The target is TsaE, a tRNA threonylcarbamoyladenosine biosynthesis protein from Verrucomicrobiota.

Target sequence: MEINSATILTALRQGLTTQSVADTHHIASVFAEALPVNCTLALYGDLGSGKTTFIAGLARAWDIHEPVTSPTFAIMNIYQGTRTLMHIDAYRLTSPSQFDALGIEEWLTPPFCLAIEWPEKVGSCLPQEAWKLHFTITAEQAHRVELH

Starting minibinder: MDFLLEVLLHRAENADKLARAAKHFSPRDKKRRLRRFKKIEKRVRRNFKELTRSSKNSREARRVQRRFRRRAARLRRALQ

Folding the sequences together gives this model.
């Protein structure tokens, strides 16, 4: 199956394997074309599974030229390109009420993408319409990304 | 550092990022973002008031508040 904007969602639901940053960036850039203009992404997976690399790929597709790095201690970063990308790493949160206290809705101006790493920490504050991507490490230098 | 202070510090950094990006916003987009930022400032002011009432965090909270005020002023100017 060729990976393009018409096939990417089907391919992701079956699972795609990546073996490099370039692979991940390519898949992310095609996925960016299939996303609604305003969206929330929930990225599940362990440390080193490719979540931040995938978000960096989306950022490149949206003409964001700043380095996109995991906001491990930053909690949230905002980037401006063809849309606003708000990147949240919820790893350090201990309750959904802490997520709500961030007041992120006040920063989001259409068009936007809200990308949340460690979304299990967000609980019921995660929008029902969030796109759910699962990242796994499958071999020594291979990762897998799946849209659920 | 207290979690709320961490959040407030990052809001200051994000305000600065938006201020640098503001030259690329349309006048309508600037107006919309300024309206939203005024709501953020109101919430942030309340957060600092709570933190400075606590003797545990008052010195650090004042430092972070000054940092936020400087960056907020830059963002407001950039959005006008």
């Amino acid at each position: 199956m060729e990976i393009n904007s018409a096939t990417i969602l089907t391919a992701l639901r079956q699972g795609l394997t990546t073996q490099s940053v370039a692979d991940t960036h390519h898949i992310a850039s095609v996925f960016a074309e299939a996303l609604p203009v305003n969206c929330t992404l929930a990225l599940y997976g362990d440390l080193g599974s490719g979540k931040t690399t995938f978000i960096a790929g989306l950022a490149r597709a949206w003409d964001i030229h700043e380095p996109v790095t995991s906001p491990t201690f930053a909690i949230m970063n905002i980037y401006q390109g063809t849309r606003t990308l708000m990147h949240i790493d919820a790893y350090r949160l201990t309750s959904p009420s802490q997520f709500d206290a961030l007041g992120i809705e006040e920063w989001l101006t259409p068009p936007f993408c809200l990308a949340i790493e460690w979304p299990e920490k967000v609980g019921s504050c995660l929008p029902q319409e969030a796109w759910k991507l699962h990242f796994t490490i499958t071999a020594e230098q291979a990762h897998r990304v799946e849209l659920h | 550092m207290d979690f709320l202070l961490e959040v407030l510090l990052h809001r200051a950094e994000n305000a600065d990022k938006l201020a640098r990006a503001a030259k690329h916003f349309s006048p309508r987009d600037k107006k919309r973002r300024l309206r939203r930022f005024k709501k953020i400032e109101k919430r942030v002011r309340r957060n600092f008031k709570e933190l400075t009432r606590s003797s545990k965090n008052s010195r650090e909270a004042r430092r972070v508040q000054r940092r936020f005020r400087r960056r907020a002023a830059r963002l407001r100017r950039a959005l006008q």

Every structure and outcome here is computed, and none is measured by experiment.

The starting binder has no reliable placement on the target. Tighter or looser binding after R11A in its first helix and I40F in its second?

Prediction: Much tighter, and both mutations are carried forward. Binder A11 grazes target M76 and W107, while F40 rests against target G103, E106 and W107. Removing a long, charged side chain may let the helix approach this nonpolar patch, and the ring may help cover it, but their contributions are not separated.

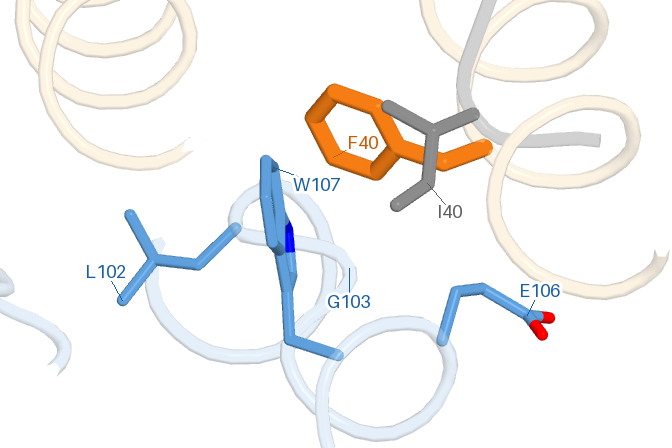
I40F, with the old side chain in gray, the new one in orange, and target L102, G103, E106 and W107 in blue. Each close-up shows one of several predicted models, with close polar atoms joined by dashes; the discussion ignores those that don't recur across predictions.

Binder A11 sits lightly against target M76 and W107, and A21 meets target Q80. Do A11L and A21S together make the association less stable?

Prediction: Yes, far less stable, so both alanines stay. L11 lies against target M76, but S21 has no lasting partner, and binder K17 and L18 lose their packing with target I78. The larger leucine may displace the first helix, though the serine could also be responsible.

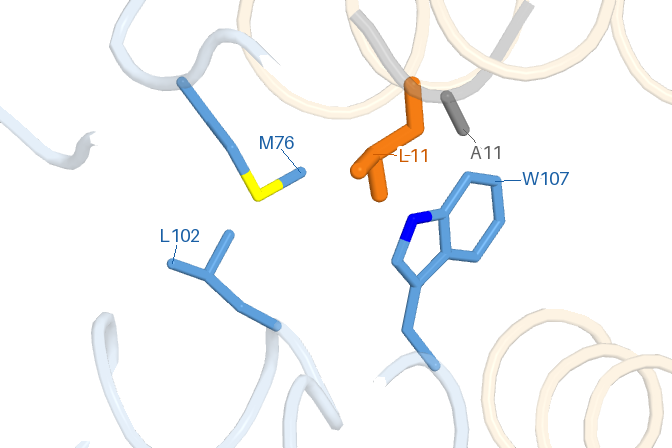
A11L beside target M76, L102 and W107.

Binder F40 covers target G103, E106 and W107. Is complex formation favoured or disfavoured by F40V?

Prediction: Neither; it is about the same, and F40 stays. Valine keeps target E106 and W107 but leaves G103, while binder E6 gains contact with target I75 and binder R36 with target L108. A smaller hydrophobic side chain seems sufficient here.

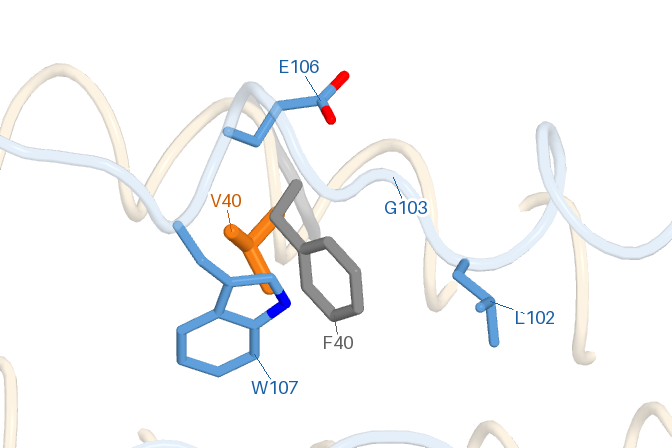
F40V beside target L102, G103, E106 and W107.

N47, in the binder's second helix, only brushes target A101. Where does the N47F mutant stand relative to the best design so far in binding the target?

Prediction: Behind it, so N47 stays. Phenylalanine still only brushes A101, which suggests that it adds a large hydrophobic surface with little to bury it against.

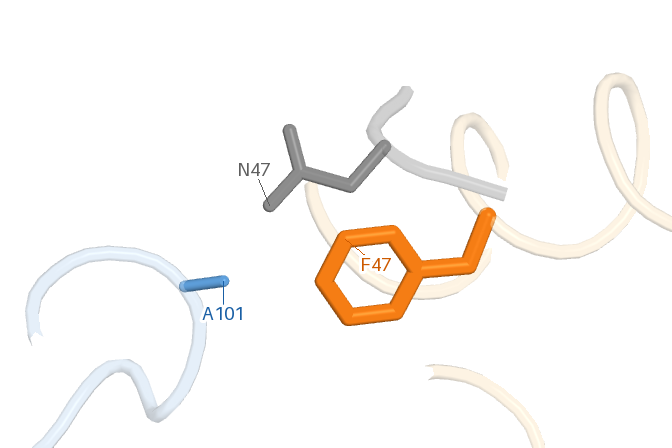
N47F beside target A101.

L18, in the binder's first helix, lies against target I78 and W107, and N47 grazes target A101. Tighter or looser binding after L18F with N47S?

Prediction: Much looser, and the pair is dropped. The binder no longer has a dependable docked position. A rigid ring may fit poorly in leucine's place, but an effect of the serine cannot be excluded.

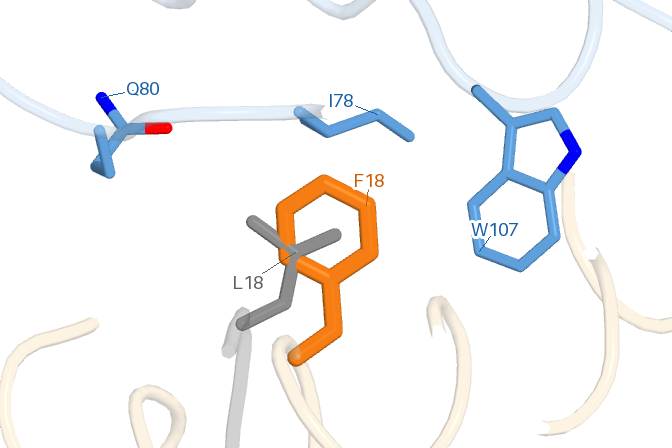
L18F with target I78, Q80 and W107.

Binder L18 spans target I78 and W107. Does L18W alone make the association less stable?

Prediction: Yes, it becomes less stable, and L18 stays. Tryptophan keeps target W107 but loses I78, and neighbouring binder K17 also stops packing against I78. Leucine's smaller shape probably suits this space better than a broad ring.

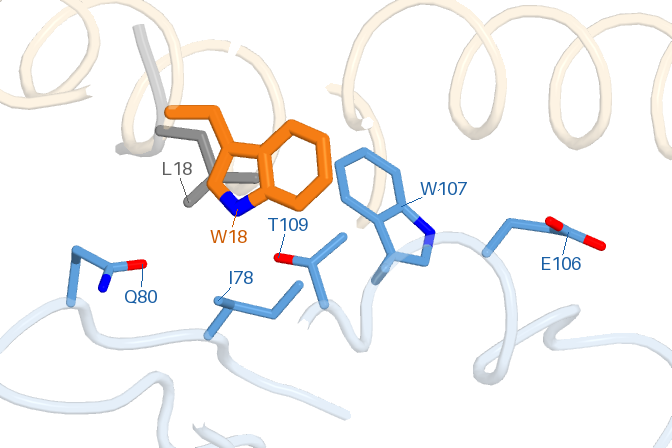
L18W with target I78, Q80, E106, W107 and T109.

A21, late in the binder's first helix, touches target Q80. Is complex formation favoured or disfavoured by A21M?

Prediction: Strongly disfavoured, so A21 stays. Methionine still touches Q80, and the contacts do not explain the drop. There may be room for only a short side chain.

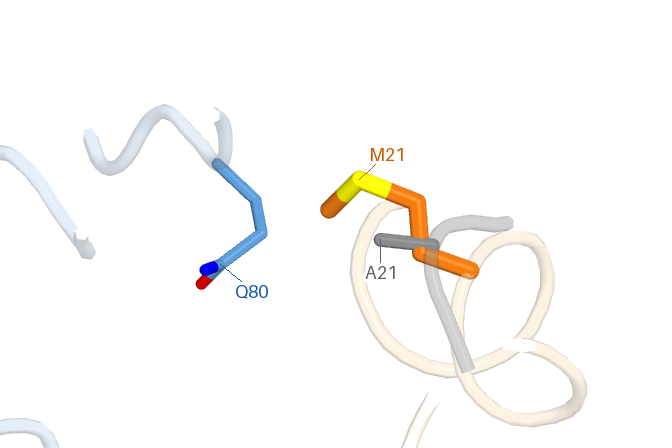
A21M next to target Q80.

F37, in the binder's second helix, leans on target W107. Where does F37E stand in binding, compared with the best design so far?

Prediction: Far behind, and F37 is retained. No convincing complex emerges. Glutamate presumably removes aromatic packing and puts a charge where it is costly to bury.

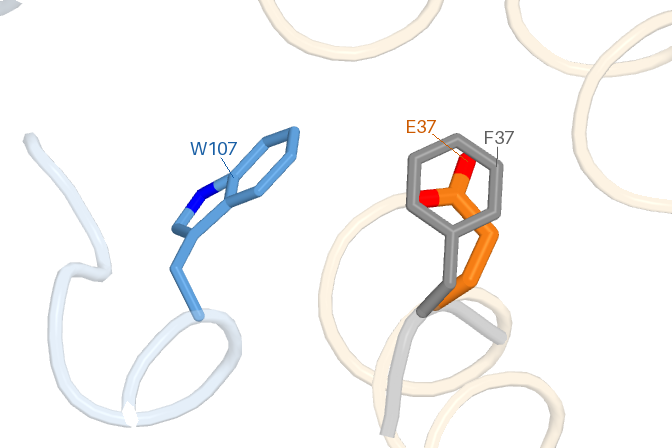
F37E next to target W107.

In the binder's first helix, N14 touches target N77, I78 and W107, while K17 lies along target I78 and forms a salt bridge with E66. Both hydrogen-bond to the I78 backbone. Tighter or looser binding after N14V with K17L?

Prediction: Much looser, and neither is kept. The binder's placement becomes uncertain. Neither new side chain can make hydrogen bonds or a salt bridge, which may matter, although the loss cannot be assigned to either mutation.

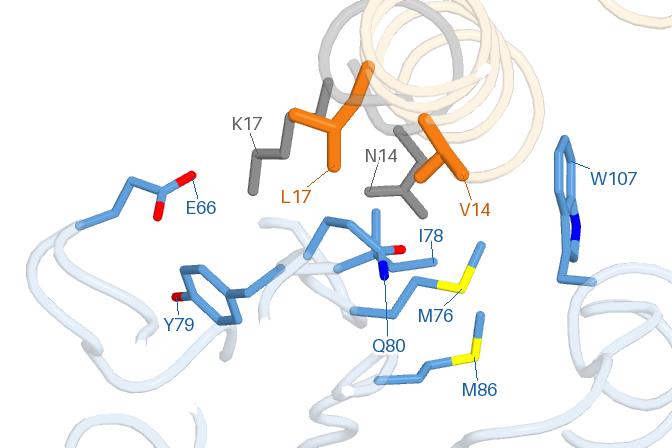
N14V and K17L with target E66, M76, I78, Y79, Q80, M86 and W107.

Binder N14 bonds to the backbone of target I78. R33, in the binder's second helix, hydrogen-bonds to target Q80 and T84 and touches T109. Do N14I and R33N make the association less stable?

Prediction: Yes, far less stable, and both are discarded. I14 meets target M76 and I78, N33 keeps only the Q80 bond, and binder K17 loses its hold on target E66 and I78. New contacts with target N77 and Q80 apparently fail to compensate. Either branching at position 14 or shorter reach at 33 could shift the interface.

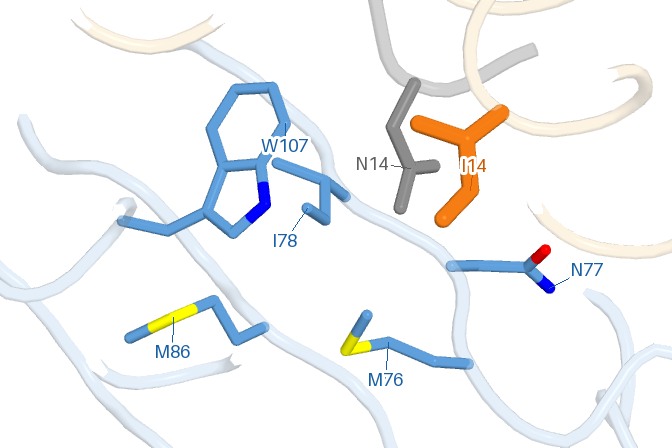
N14I with target M76, N77, I78, M86 and W107.

Binder N14 sits among target N77, I78 and W107. Is complex formation favoured or disfavoured by N14H alone?

Prediction: Strongly disfavoured, and the mutation is dropped. The mutant has no trustworthy bound arrangement. Histidine's rigid, polar ring may be hard to accommodate between the target's strand and W107.

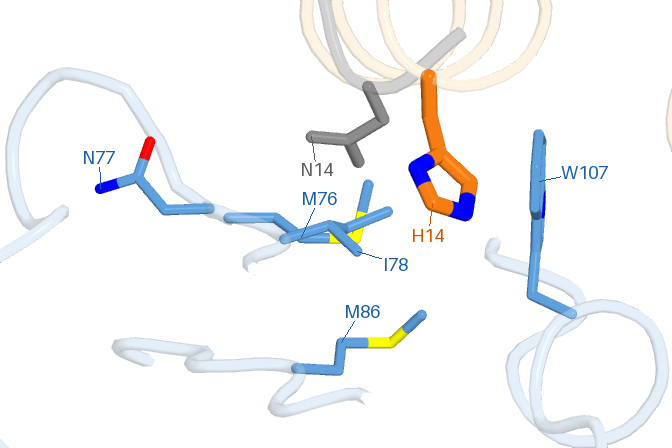
N14H with target M76, N77, I78, M86 and W107.

H10, in the binder's first helix, contacts target A74, I75 and M76 and hydrogen-bonds to the I75 backbone. Where does H10Q stand in binding relative to the best design so far?

Prediction: Ahead, and H10Q is carried forward. Glutamine retains only the contact with target A74, so the contacts do not account for the gain. A flexible amide may simply sit more easily beside this loop.

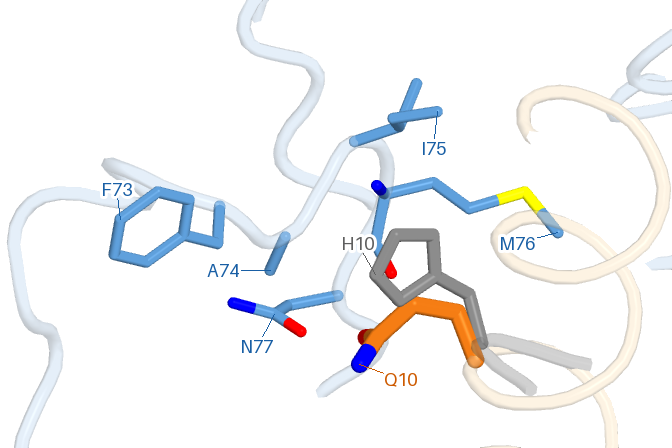
H10Q beside target F73, A74, I75, M76 and N77.

In the design now carrying Q10, binder F40 still covers target G103, E106 and W107. Tighter or looser binding after F40D?

Prediction: Much looser, so F40 stays. The binder can no longer be placed reliably. Aspartate gives up the hydrophobic surface that phenylalanine and valine share, and its charge probably repels target E105 and E106.

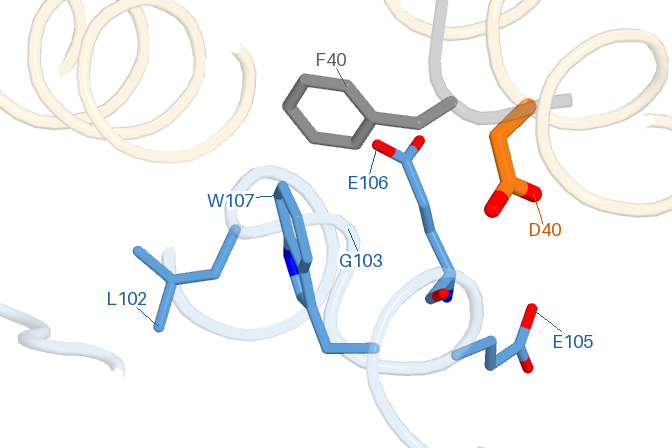
F40D beside target L102, G103, E105, E106 and W107.

Binder F40 has the same target partners, G103, E106 and W107. Does F40V make the association less stable now that binder Q10 is present?

Prediction: No, stability is about the same, and F40 is kept. Valine again touches target E106 and W107. Binder R43 loses its salt bridge to target E105, while binder R36 moves from target E106 toward L108 and T109. These gains and losses may roughly cancel.

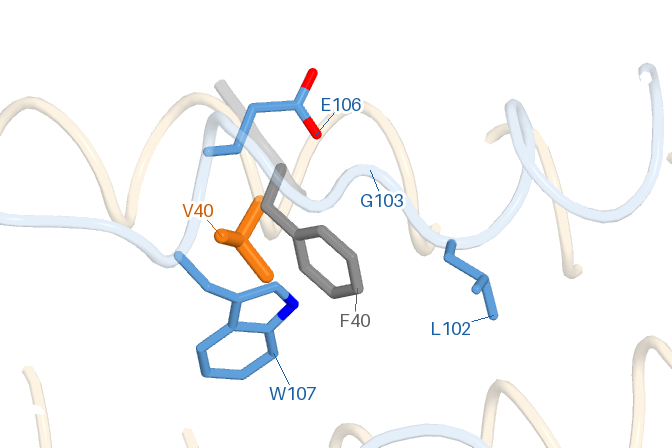
F40V with target L102, G103, E106 and W107.

R43, in the binder's second helix, forms a salt bridge with target E105, bonds to the D100 backbone and touches G103. Is complex formation favoured or disfavoured by R43Q?

Prediction: Neither, really, and R43 remains. Glutamine merely skims target G103 and E106. The arginine's polar contacts may bring little net benefit, as often happens where water competes for the same groups.

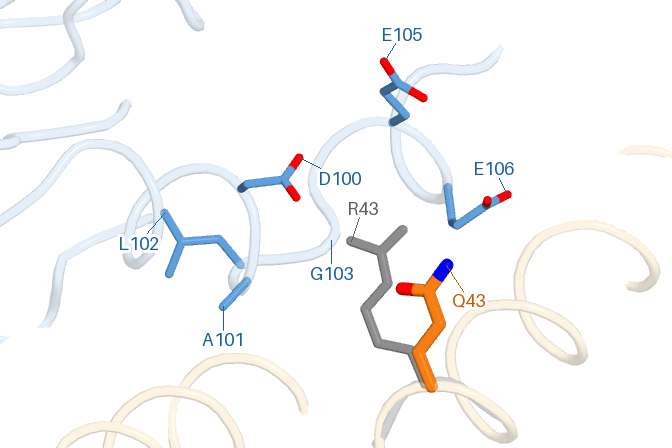
R43Q with target D100, A101, L102, G103, E105 and E106.

Binder N14 now touches target I78 and W107 and bonds to the I78 backbone. Where does N14Q stand in binding against the best design so far?

Prediction: Behind, so it is not adopted. Glutamine keeps those contacts and adds a hydrogen bond to target N77, but binder K17 loses packing with target E66 and I78, and binder F3 with target L102. Satisfying the longer amide may pull the helix out of position.

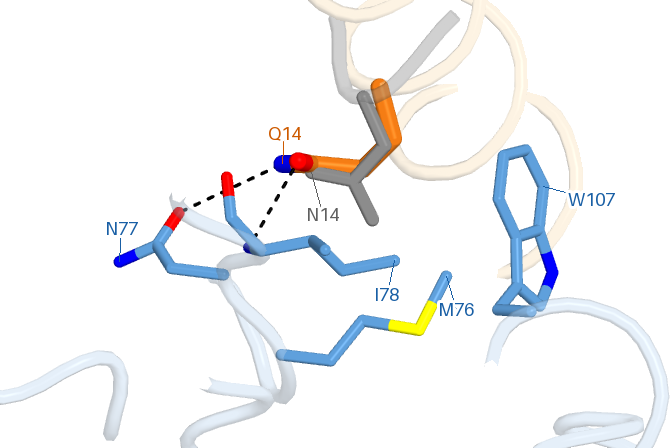
N14Q beside target M76, N77, I78 and W107.

R32, in the binder's second helix, rests on target T109. Tighter or looser binding after R32H?

Prediction: Looser, and R32 stays. Histidine still meets T109. Binder K39 loses contact with target E106, while binder R36 and R43 gain polar contacts, so these mixed changes offer no clear explanation.

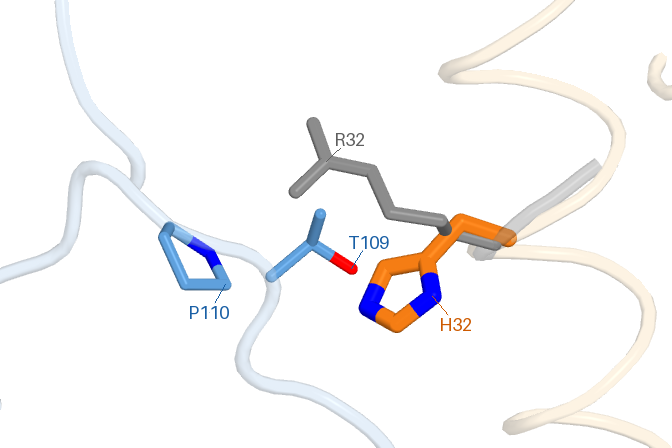
R32H beside target T109 and P110.

Binder N14 lies against target I78 and W107, hydrogen-bonded to the I78 backbone. Does N14M make the association less stable?

Prediction: No, it becomes more stable, and N14M is kept. Methionine gives up the hydrogen bond but nestles among target M76, N77, I78, M86 and W107, and binder K17 gains a bond to target N77. A flexible, unbranched, nonpolar chain probably fills this largely hydrophobic pocket better than an amide, a ring or a branched side chain.

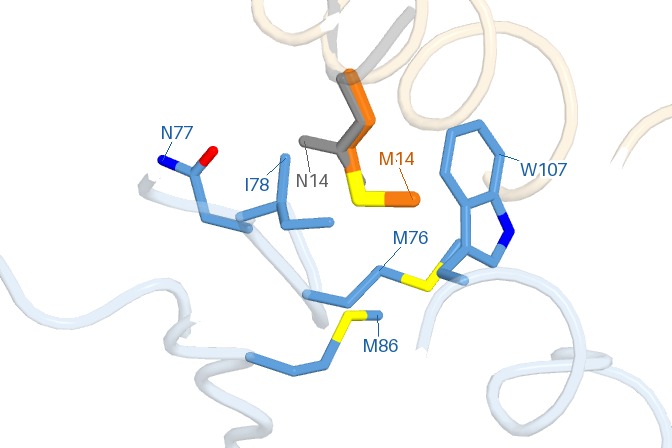
N14M with target M76, N77, I78, M86 and W107.

The best design overall carries H10Q, R11A, N14M and I40F, and is predicted to bind far better than the start, with a confidently modelled interface.

Final sequence: MDFLLEVLLQAAEMADKLARAAKHFSPRDKKRRLRRFKKFEKRVRRNFKELTRSSKNSREARRVQRRFRRRAARLRRALQ

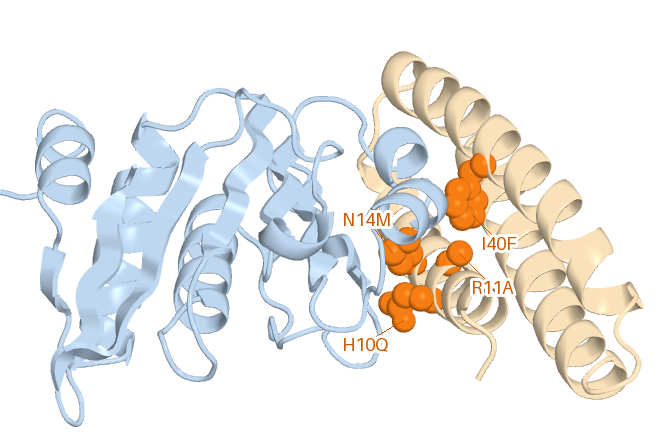
The whole final complex, with the target in pale blue, the binder in pale orange and the side chains that differ from the start as orange spheres.

The predictions favour a binder whose helices enclose target W107 and the nearby M76 and I78 with hydrophobic side chains. On the binder, that means methionine at 14, leucine at 18, phenylalanine at 37, and phenylalanine or valine at 40. They also favour glutamine over histidine at 10 and alanine at 11 and 21, although position 11 is never changed alone. Binder F3 and V7 extend the modelled packing to target L102, but their importance is untested.

Around this core, the favoured design places binder K17 against target E66 and the I78 backbone, and binder R33 against target Q80 and T84; both are changed only in paired mutations. Arginine is preferred to histidine at binder position 32, whereas 43 tolerates glutamine. The changes to avoid, by these predictions, are acidic residues at binder positions 37 and 40, added bulk at 18, 21 or 47, and histidine, glutamine or possibly β-branched residues at 14.